Redesigning a 77-residue minibinder against a bacterial heme-binding protein

The target is a heme-binding protein from bacteria, and the sequence shown may be one domain of it.

Target sequence: MSGTPPLGLETARQISHRVLDWGEEHETGALTVAVLDTGGHPIVVERSDGSEFLRIDICIGKAWGALGMGVPGRLLAEKAAHAPHFVAALSAASHGRMVPVPGGVLVRRDGEIIGAVGVSGDTSDVDEEAAIDAVEGAGLQADFGQVEEWRRP

Starting binder, the first parent: SEDDEKEERHLADLAPIMRQVSALGQMIVKAKASGEEPSDGLLRAYLLMAAEAKDNERGIPRNREIARRRRLRRQQQ

The two are predicted to dock like this:
């Protein structure tokens, strides 16, 4: 039983399009984006022209890892700063499904996780910014580990 | 400055990625030393993290040039 509506296809498309639009506006590398439901299954995957196809696996892995651990990729990367072997072991245990770096952002509605967004195509902080902008632009709460000083309005 | 802070974040993001690549590499070496084949999952984890390291290495010089161009444009206004 859940009172929070699930992340649907229409909203996932809005998020995905906004990520790619943000990348064009900010002259990033060519981005790929995945929007996943709470079960870690892709709802939408979009790869802009020129984005390498391995980035499909990477962006899915960023979102999947955030969902699988219940924390955004930024916090997983922070853990890896002190305990890299622990995080590496988690990645290996996931069969390479988890990519624990910034750029995987949890999507929340009314405080509840309803999905995740993963972005690949530029540096980790740029990927993360694109994800945050897109989730917030869809009227949802972006959970990225709350490092607001570097985030642009 | 905002541009200097952004560069510091790029560099800070790279270090934990490189530590993970090193840790995964050590796991591969240890498996081989034990006479075992590294699992497909371990090899996949290594590949994806190495790709992330490459992205962050490539982007640092580009982001510096973008910041430089922004400064030059502001000075021309």

Every structure and every binding outcome described here was computed by a prediction model; none was measured.

When K6N, M49W and G59Q are introduced together into the parent, predicted binding to the target is greatly weakened, so the parent stays. In the parent, K6 on the binder's first helix pairs its charge with the target's E129, and M49 on the second helix rests against the target's V101. G59 sits near the target's T123 without much contact. The variant gets no dependable placement on the target, so its new contacts can't be read. Asparagine can't replace lysine's positive charge, and tryptophan is much bulkier than methionine; either might contribute, but the three mutations aren't separated.

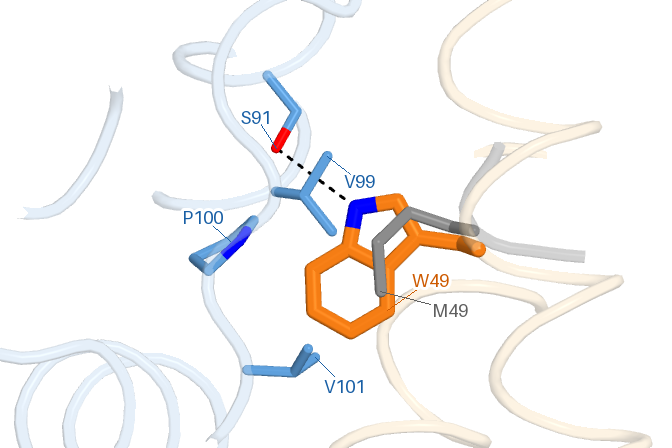
Close-up of M49W, with the old side chain gray, the new one orange and the target's S91, V99, P100 and V101 blue. Here and below, any dashes link polar atoms that lie close in one sampled model; the text counts only contacts that most of the models share.

The thing to know about D55A is that it is predicted to strengthen the interaction with the target. It becomes the new parent. D55, on the second helix, forms a salt bridge with the target's R55; alanine gives that up and sits only lightly near R55, G121, D122 and T123. Elsewhere, the binder's D13 gains a hydrogen bond to the backbone of the target's D125, L47 packs on L54, and L48 reaches D57. One possible reason for the gain is that the mutation removes a negative charge from the neighborhood of the target's acidic D122.

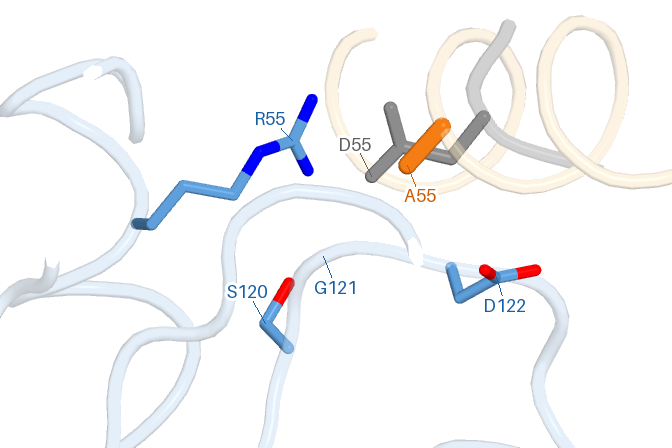
Close-up of D55A beside the target's R55, S120, G121 and D122.

Mutant D13E; the predicted target binding is preserved, at about the parent's level, and the mutation is not carried forward. D13 lies on the first helix, in a salt bridge with the target's R74. Glutamate keeps that salt bridge but loses the packing on S124 and the hydrogen bond to the backbone of D125. Since both side chains are acidic, the shared charge pairing with R74 probably accounts for much of the tolerance.

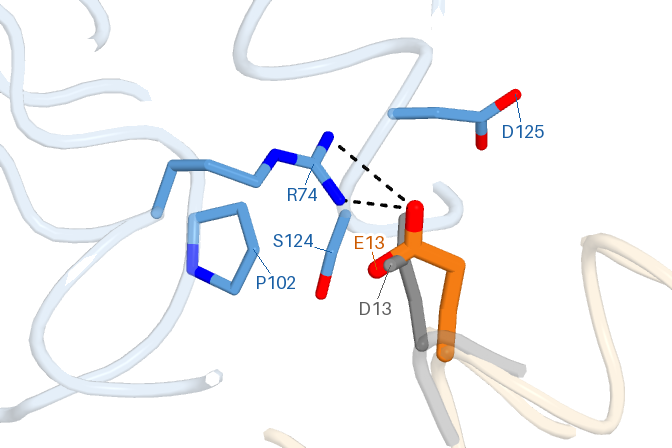
Close-up of D13E with the target's R74, P102, S124 and D125.

Computationally, the binder carrying G41T and I60N binds far less favorably than the parent, which is kept. Both positions are on the second helix. G41 lies close to the target's A92, H95 and G96, and threonine there packs on H95. I60 only grazes T123, and asparagine only grazes D122. Across the interface, the binder's H10 loses its packing on T123 and its contacts with D125. The local changes look mild, so the contacts don't fully explain so large a predicted loss, and the two mutations can't be told apart.

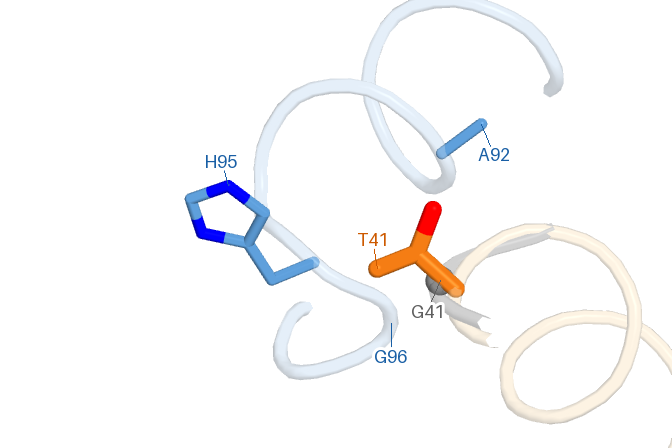
Close-up of G41T with the target's A92, H95 and G96.

The L48V variant is one to drop: it is predicted to bind the target far worse, and the parent stands. This mutation is tested alone, so the result belongs to it. L48 sits in the middle of the second helix, packed on the target's L54, D57, I58 and V99. Valine keeps only V99. The binder's R44 also loses its salt bridge with D57. The likely reason is size: valine is shorter than leucine and fills less of this apolar site.

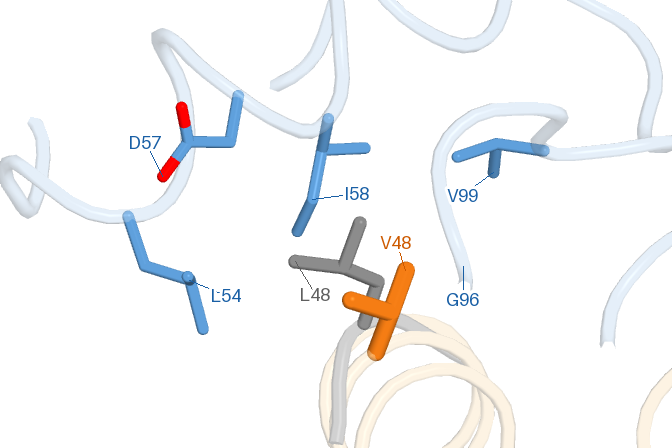
Close-up of L48V with the target's L54, D57, I58, G96 and V99.

Computed for Q26K with N63Y: essentially unaltered binding to the target. The parent is retained. Q26, on the first helix, hydrogen-bonds to the target's H85, and lysine makes no lasting contact in its place. N63, on the second helix, hydrogen-bonds to D122 and T123; tyrosine keeps the bond to D122 and packs on V126. That new packing may offset some of what is lost, though the pair doesn't show how each mutation behaves alone.

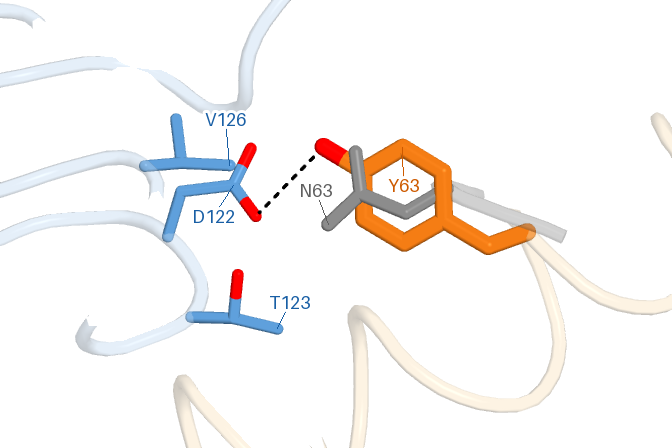
Close-up of N63Y with the target's D122, T123 and V126.

When H10Q, R19A and A55L are introduced into the parent, predicted binding is greatly weakened, and none of them is kept. H10 and R19 are on the first helix; A55 is on the second. Glutamine at 10 is left only near T123, and alanine at 19 only near P84, while leucine at 55 packs on the target's E52 and R55. The whole binder shifts, and D13 loses its salt bridge with R74. Leucine is much larger than alanine and may help force the shift, but this variant alone can't assign the blame.

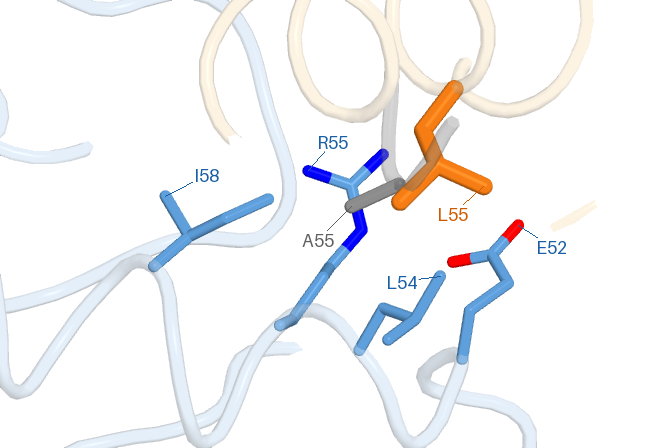
Close-up of A55L, with the old binder laid onto the new pose and the target's E52, L54, R55 and I58 drawn.

The thing to know about A51Q is that it is predicted to weaken the interaction with the target severely. The parent remains. A51 is on the second helix, where its backbone hydrogen-bonds to the target's R55. Glutamine keeps that bond and even adds packing on L54 and I58, yet H10 loses its contacts with D125 and D13 its packing on S124. Glutamine is larger and more polar than alanine, and this close-fitting position may have little room for it. More contact at the mutated residue is not the same as a better interface.

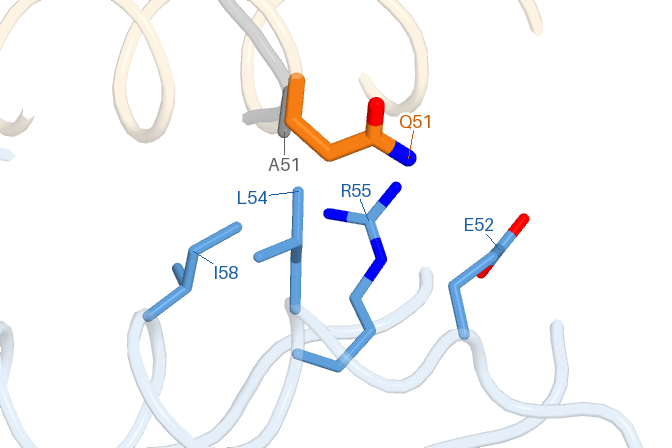
Close-up of A51Q with the target's E52, L54, R55 and I58.

Mutant R9H, Q20F and R44L; the predicted target binding is greatly diminished, and the parent is unchanged. In the parent, R9 packs on the target's D125, Q20 packs on A80 and hydrogen-bonds to the backbone of P100, and R44 on the second helix forms a salt bridge with D57 while packing on D57 and G96. No trustworthy pose emerges for the variant. Leucine can't pair with D57's negative charge, which may be part of the problem, but three changes at once leave the cause open.

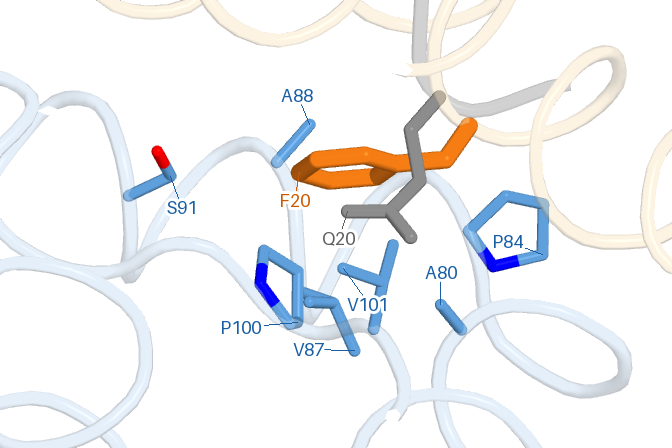
Close-up of Q20F with the target's A80, P84, V87, A88, S91, P100 and V101.

Computationally, the binder carrying Q20F, E52Q and I60N binds far less favorably than the parent, so all three are set aside. Phenylalanine at 20 gathers packing from A80, P84, V87, A88 and P100. The binder's E52, however, had salt bridges with the target's R55 and K62 and a hydrogen bond to S120; glutamine keeps only a hydrogen bond to K62. I60N again just grazes D122. The pose shifts, and H10 loses its hold on T123 and D125. Losing the negative charge at 52 is a plausible contributor, not an isolated cause.

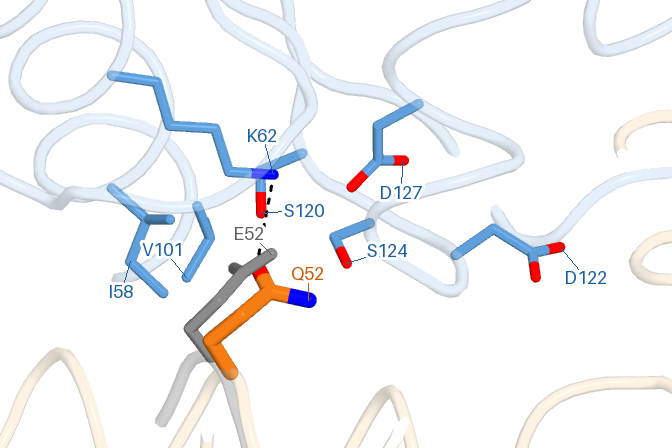
Close-up of E52Q with the target's I58, K62, V101, S120, D122, S124 and D127.

The variant with L24D, L42Y and R44K is another to drop, predicted to bind the target far worse. The parent holds. L24, on the first helix, packs on the target's A88, and L42, on the second, packs on A92. R44 has the D57 salt bridge described above. The model finds no pose it can stand behind. Aspartate puts a charge where the parent has an apolar contact, a likely liability. Lysine keeps the positive charge at 44, but its own effect is hidden by its companions.

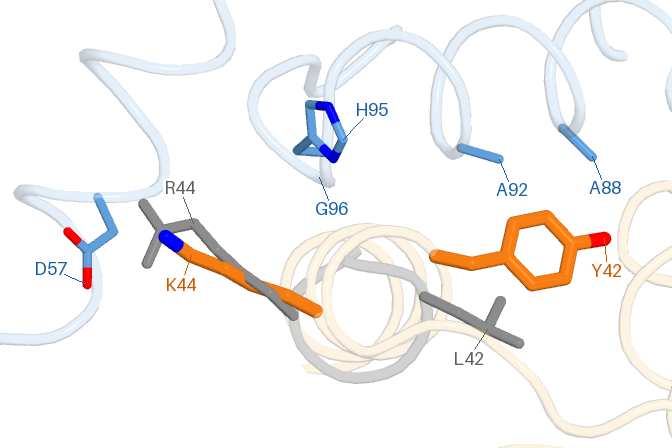
Close-up of R44K and L42Y with the target's D57, A88, A92, H95 and G96.

Computed for E7L with P16V: tighter binding to the target. Both mutations enter the new parent. Residue 7 has no lasting target contact before or after. P16, on the first helix, packs on the target's A80 and A81; valine keeps both and adds A77. Two contacts with D125 disappear, the packing from H10 and the backbone hydrogen bond from D13. Valine's fit against this alanine-rich helix is the visible gain, but L7 can't be ruled out as a contributor.

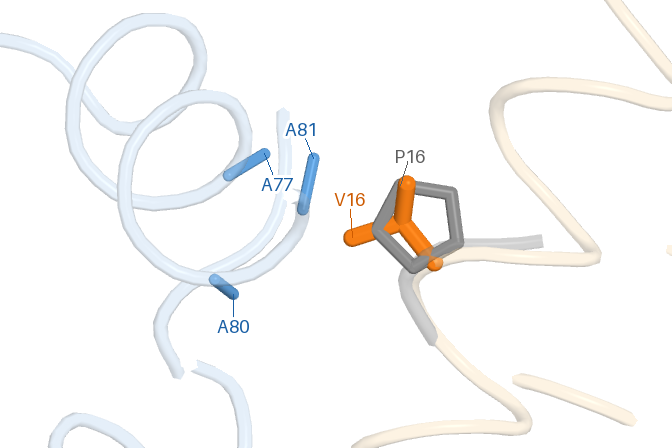
Close-up of P16V with the target's A77, A80 and A81.

When Q26E, E52T and N63I are introduced into the parent, predicted binding is greatly weakened, and the parent is kept. Glutamate at 26 still hydrogen-bonds to H85. Threonine at 52 packs on V99 and V101 but loses the salt bridges with R55 and K62 and the hydrogen bond to S120. Isoleucine at 63 packs on T123 but gives up the hydrogen bonds to D122 and T123. The lost charge at 52 probably matters, although N63I changes too.

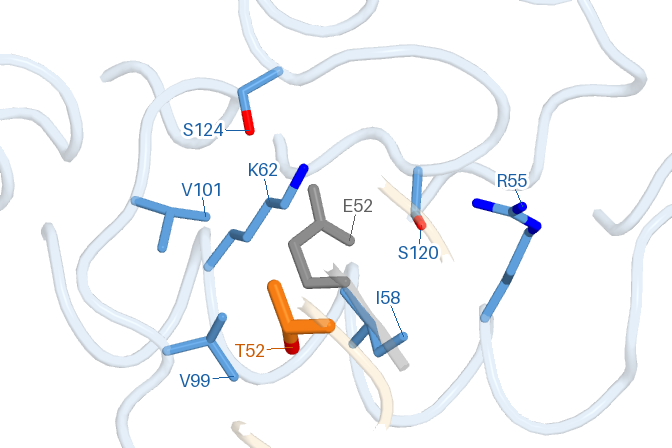
Close-up of E52T with the target's R55, I58, K62, V99, V101, S120 and S124.

The thing to know about R62S is that it is predicted to weaken the interaction with the target, a plain loss. The parent stays. R62, on the second helix, packs on the target's G29 and forms a salt bridge with D122. Serine makes no lasting contact. The neighboring N63 also loses its hydrogen bonds to D122 and T123, and the binder's R58 loses its salt bridge with the target's E52. With one mutation made, the inference is fairly direct: serine is short and uncharged, so it can't replace arginine opposite an acidic residue.

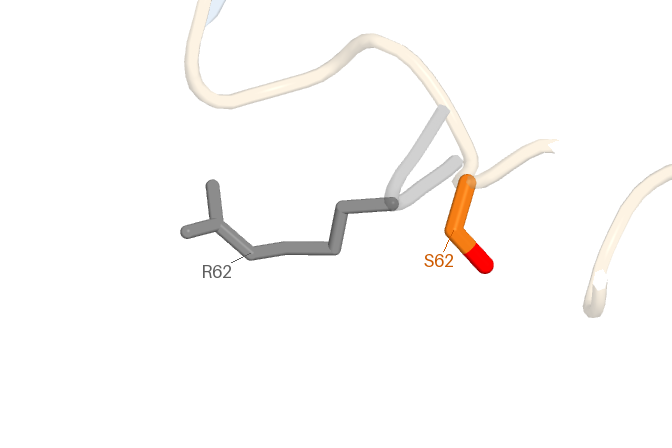
Close-up of R62S, with the old binder laid onto the new pose and no target residue close enough to be drawn.

Mutant Q20I and N63R; the predicted target binding is preserved, and the parent is not replaced. Isoleucine at 20 keeps A80 and adds A88, but loses the hydrogen bond to the backbone of P100. Arginine at 63 forms a salt bridge with D122, hydrogen-bonds to the backbone of H26 and E27, and packs on V126. Positive charge suits D122, yet these added contacts bring no predicted gain for the pair.

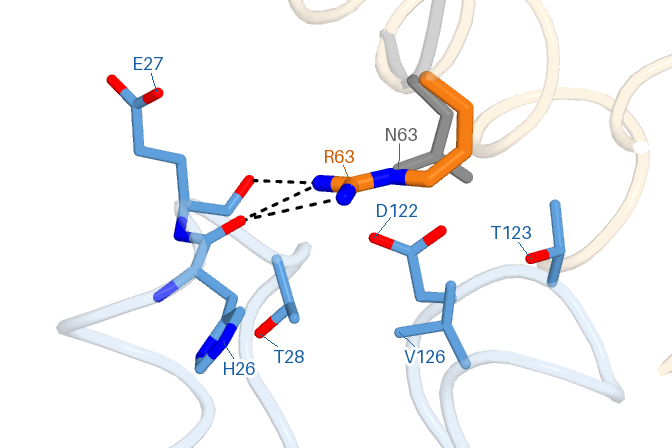
Close-up of N63R with the target's H26, E27, T28, D122, T123 and V126.

Computationally, the binder carrying H10Q, R19A and V29E binds more favorably than the parent, and all three mutations are carried forward. Glutamine at 10 hydrogen-bonds to and packs on both T123 and D125, where histidine had kept only the packing on T123 and the bond to D125. Alanine at 19 still packs on P84. Residue 29 has no lasting target contact either way. H10Q and R19A failed earlier alongside A55L; their success here casts suspicion on A55L, but the parent has also changed since then.

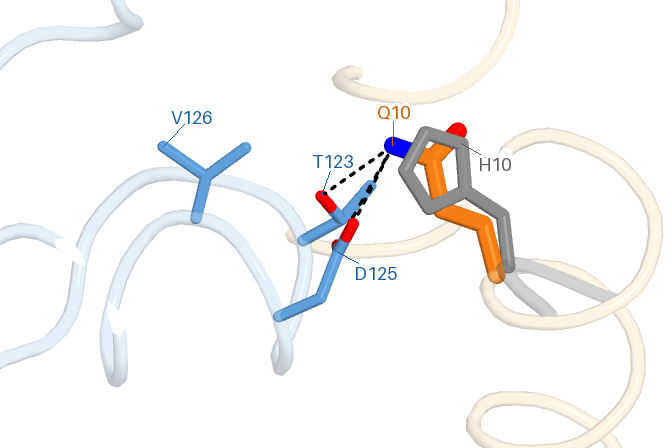
Close-up of H10Q with the target's T123, D125 and V126.

The A19V and A23I variant brings no gain and no loss: its predicted binding is about equal to the parent's, which stays. Both positions are on the first helix. Valine at 19 keeps packing on P84, and isoleucine at 23 extends from H85 to P84 and A88. Meanwhile Q20 trades its bond to the backbone of P100 for bonds to the backbone of P84 and A88, and Q26 loses H85. The added apolar contact may simply be offset by these losses.

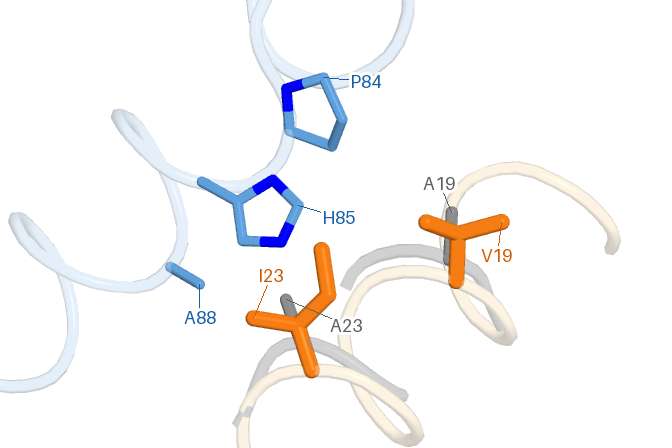
Close-up of A23I and A19V with the target's P84, H85 and A88.

Computed for Q26E with I66L: unaltered binding to the target, near enough, and the parent is retained. Glutamate keeps the hydrogen bond to H85, and leucine at 66, late in the second helix, packs on E27 as isoleucine did. The binder's R69 loses its salt bridge with E27, while R62 gains a hydrogen bond to E27's backbone and packing on T28. Both replacements preserve the direct contacts, which fits the small predicted effect.

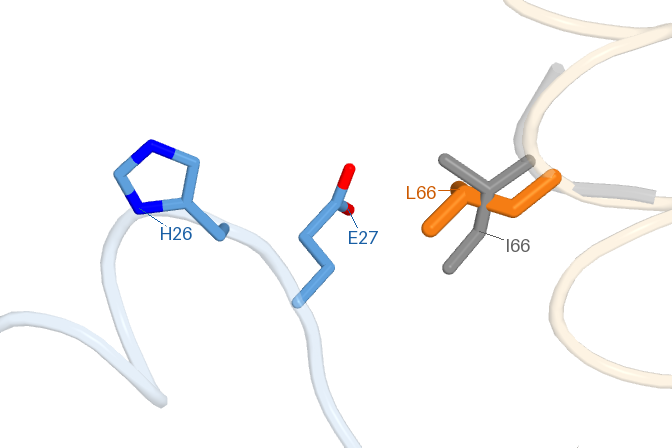
Close-up of I66L with the target's H26 and E27.

When V16L, G41N and N63K are introduced into the parent, predicted binding is weakened, plainly though not drastically, and the parent stays. Leucine at 16 keeps A77 and A81 but loses A80. Asparagine at 41 packs on H95. Lysine at 63 packs on V126 but loses the hydrogen bonds to D122 and T123. R62 and R69 also lose their salt bridges with D122 and E27. The weakened polar edge may explain part of the drop, but the mutations aren't isolated.

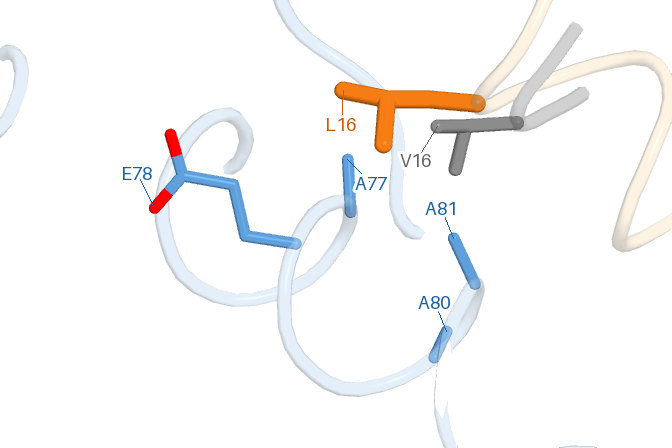
Close-up of V16L with the target's A77, E78, A80 and A81.

The overall best is therefore the parent formed by D55A, then E7L and P16V, then H10Q, R19A and V29E. It is predicted to bind far better than the starting design.

Final binder: SEDDEKLERQLADLAVIMAQVSALGQMIEKAKASGEEPSDGLLRAYLLMAAEAKANERGIPRNREIARRRRLRRQQQ

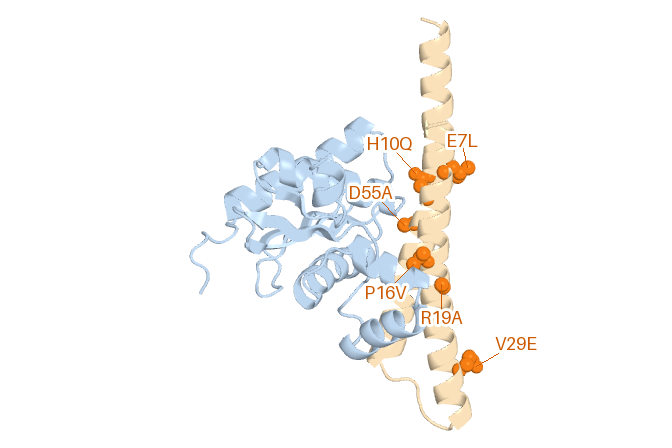
The whole final complex, with the target pale blue, the binder pale orange and the side chains that differ from the start shown as orange spheres.

What does this target want from a binder? The predictions favor an apolar core edged with well-placed charge. At position 48, keep leucine against L54, I58 and V99; shortening it alone is costly. Position 51 favors small alanine, and glutamine alone does badly. On the first helix, valine at 16 suits A77, A80 and A81, though it arrived with E7L, and the leucine variant did worse in mixed company. Small or medium apolar side chains are tolerated at 19 and 23.

For charge, the predictions favor arginine at 62 opposite D122, and an acid at 13 opposite R74, where aspartate and glutamate perform alike. An acid at 52, facing R55 and K62, looks valuable: both replacements appeared in much weaker variants, but never alone. Arginine at 44 facing D57 carries the same caution. At 55, alanine beats aspartate; leucine there is suspect but not isolated. Glutamine at 10 is favored as part of a group, beside T123 and D125.

Positions 26 and 63 are more forgiving: several polar or charged replacements at 26, and tyrosine or arginine at 63, sit in variants that hold level. Be wary of bulk at 49, a charge at 24, side chains added at 41, and asparagine at 60, all seen only in weaker combinations. Above all, don't judge a mutation by its own new contacts: phenylalanine at 20 and glutamine at 51 both gained packing in variants predicted to bind far worse.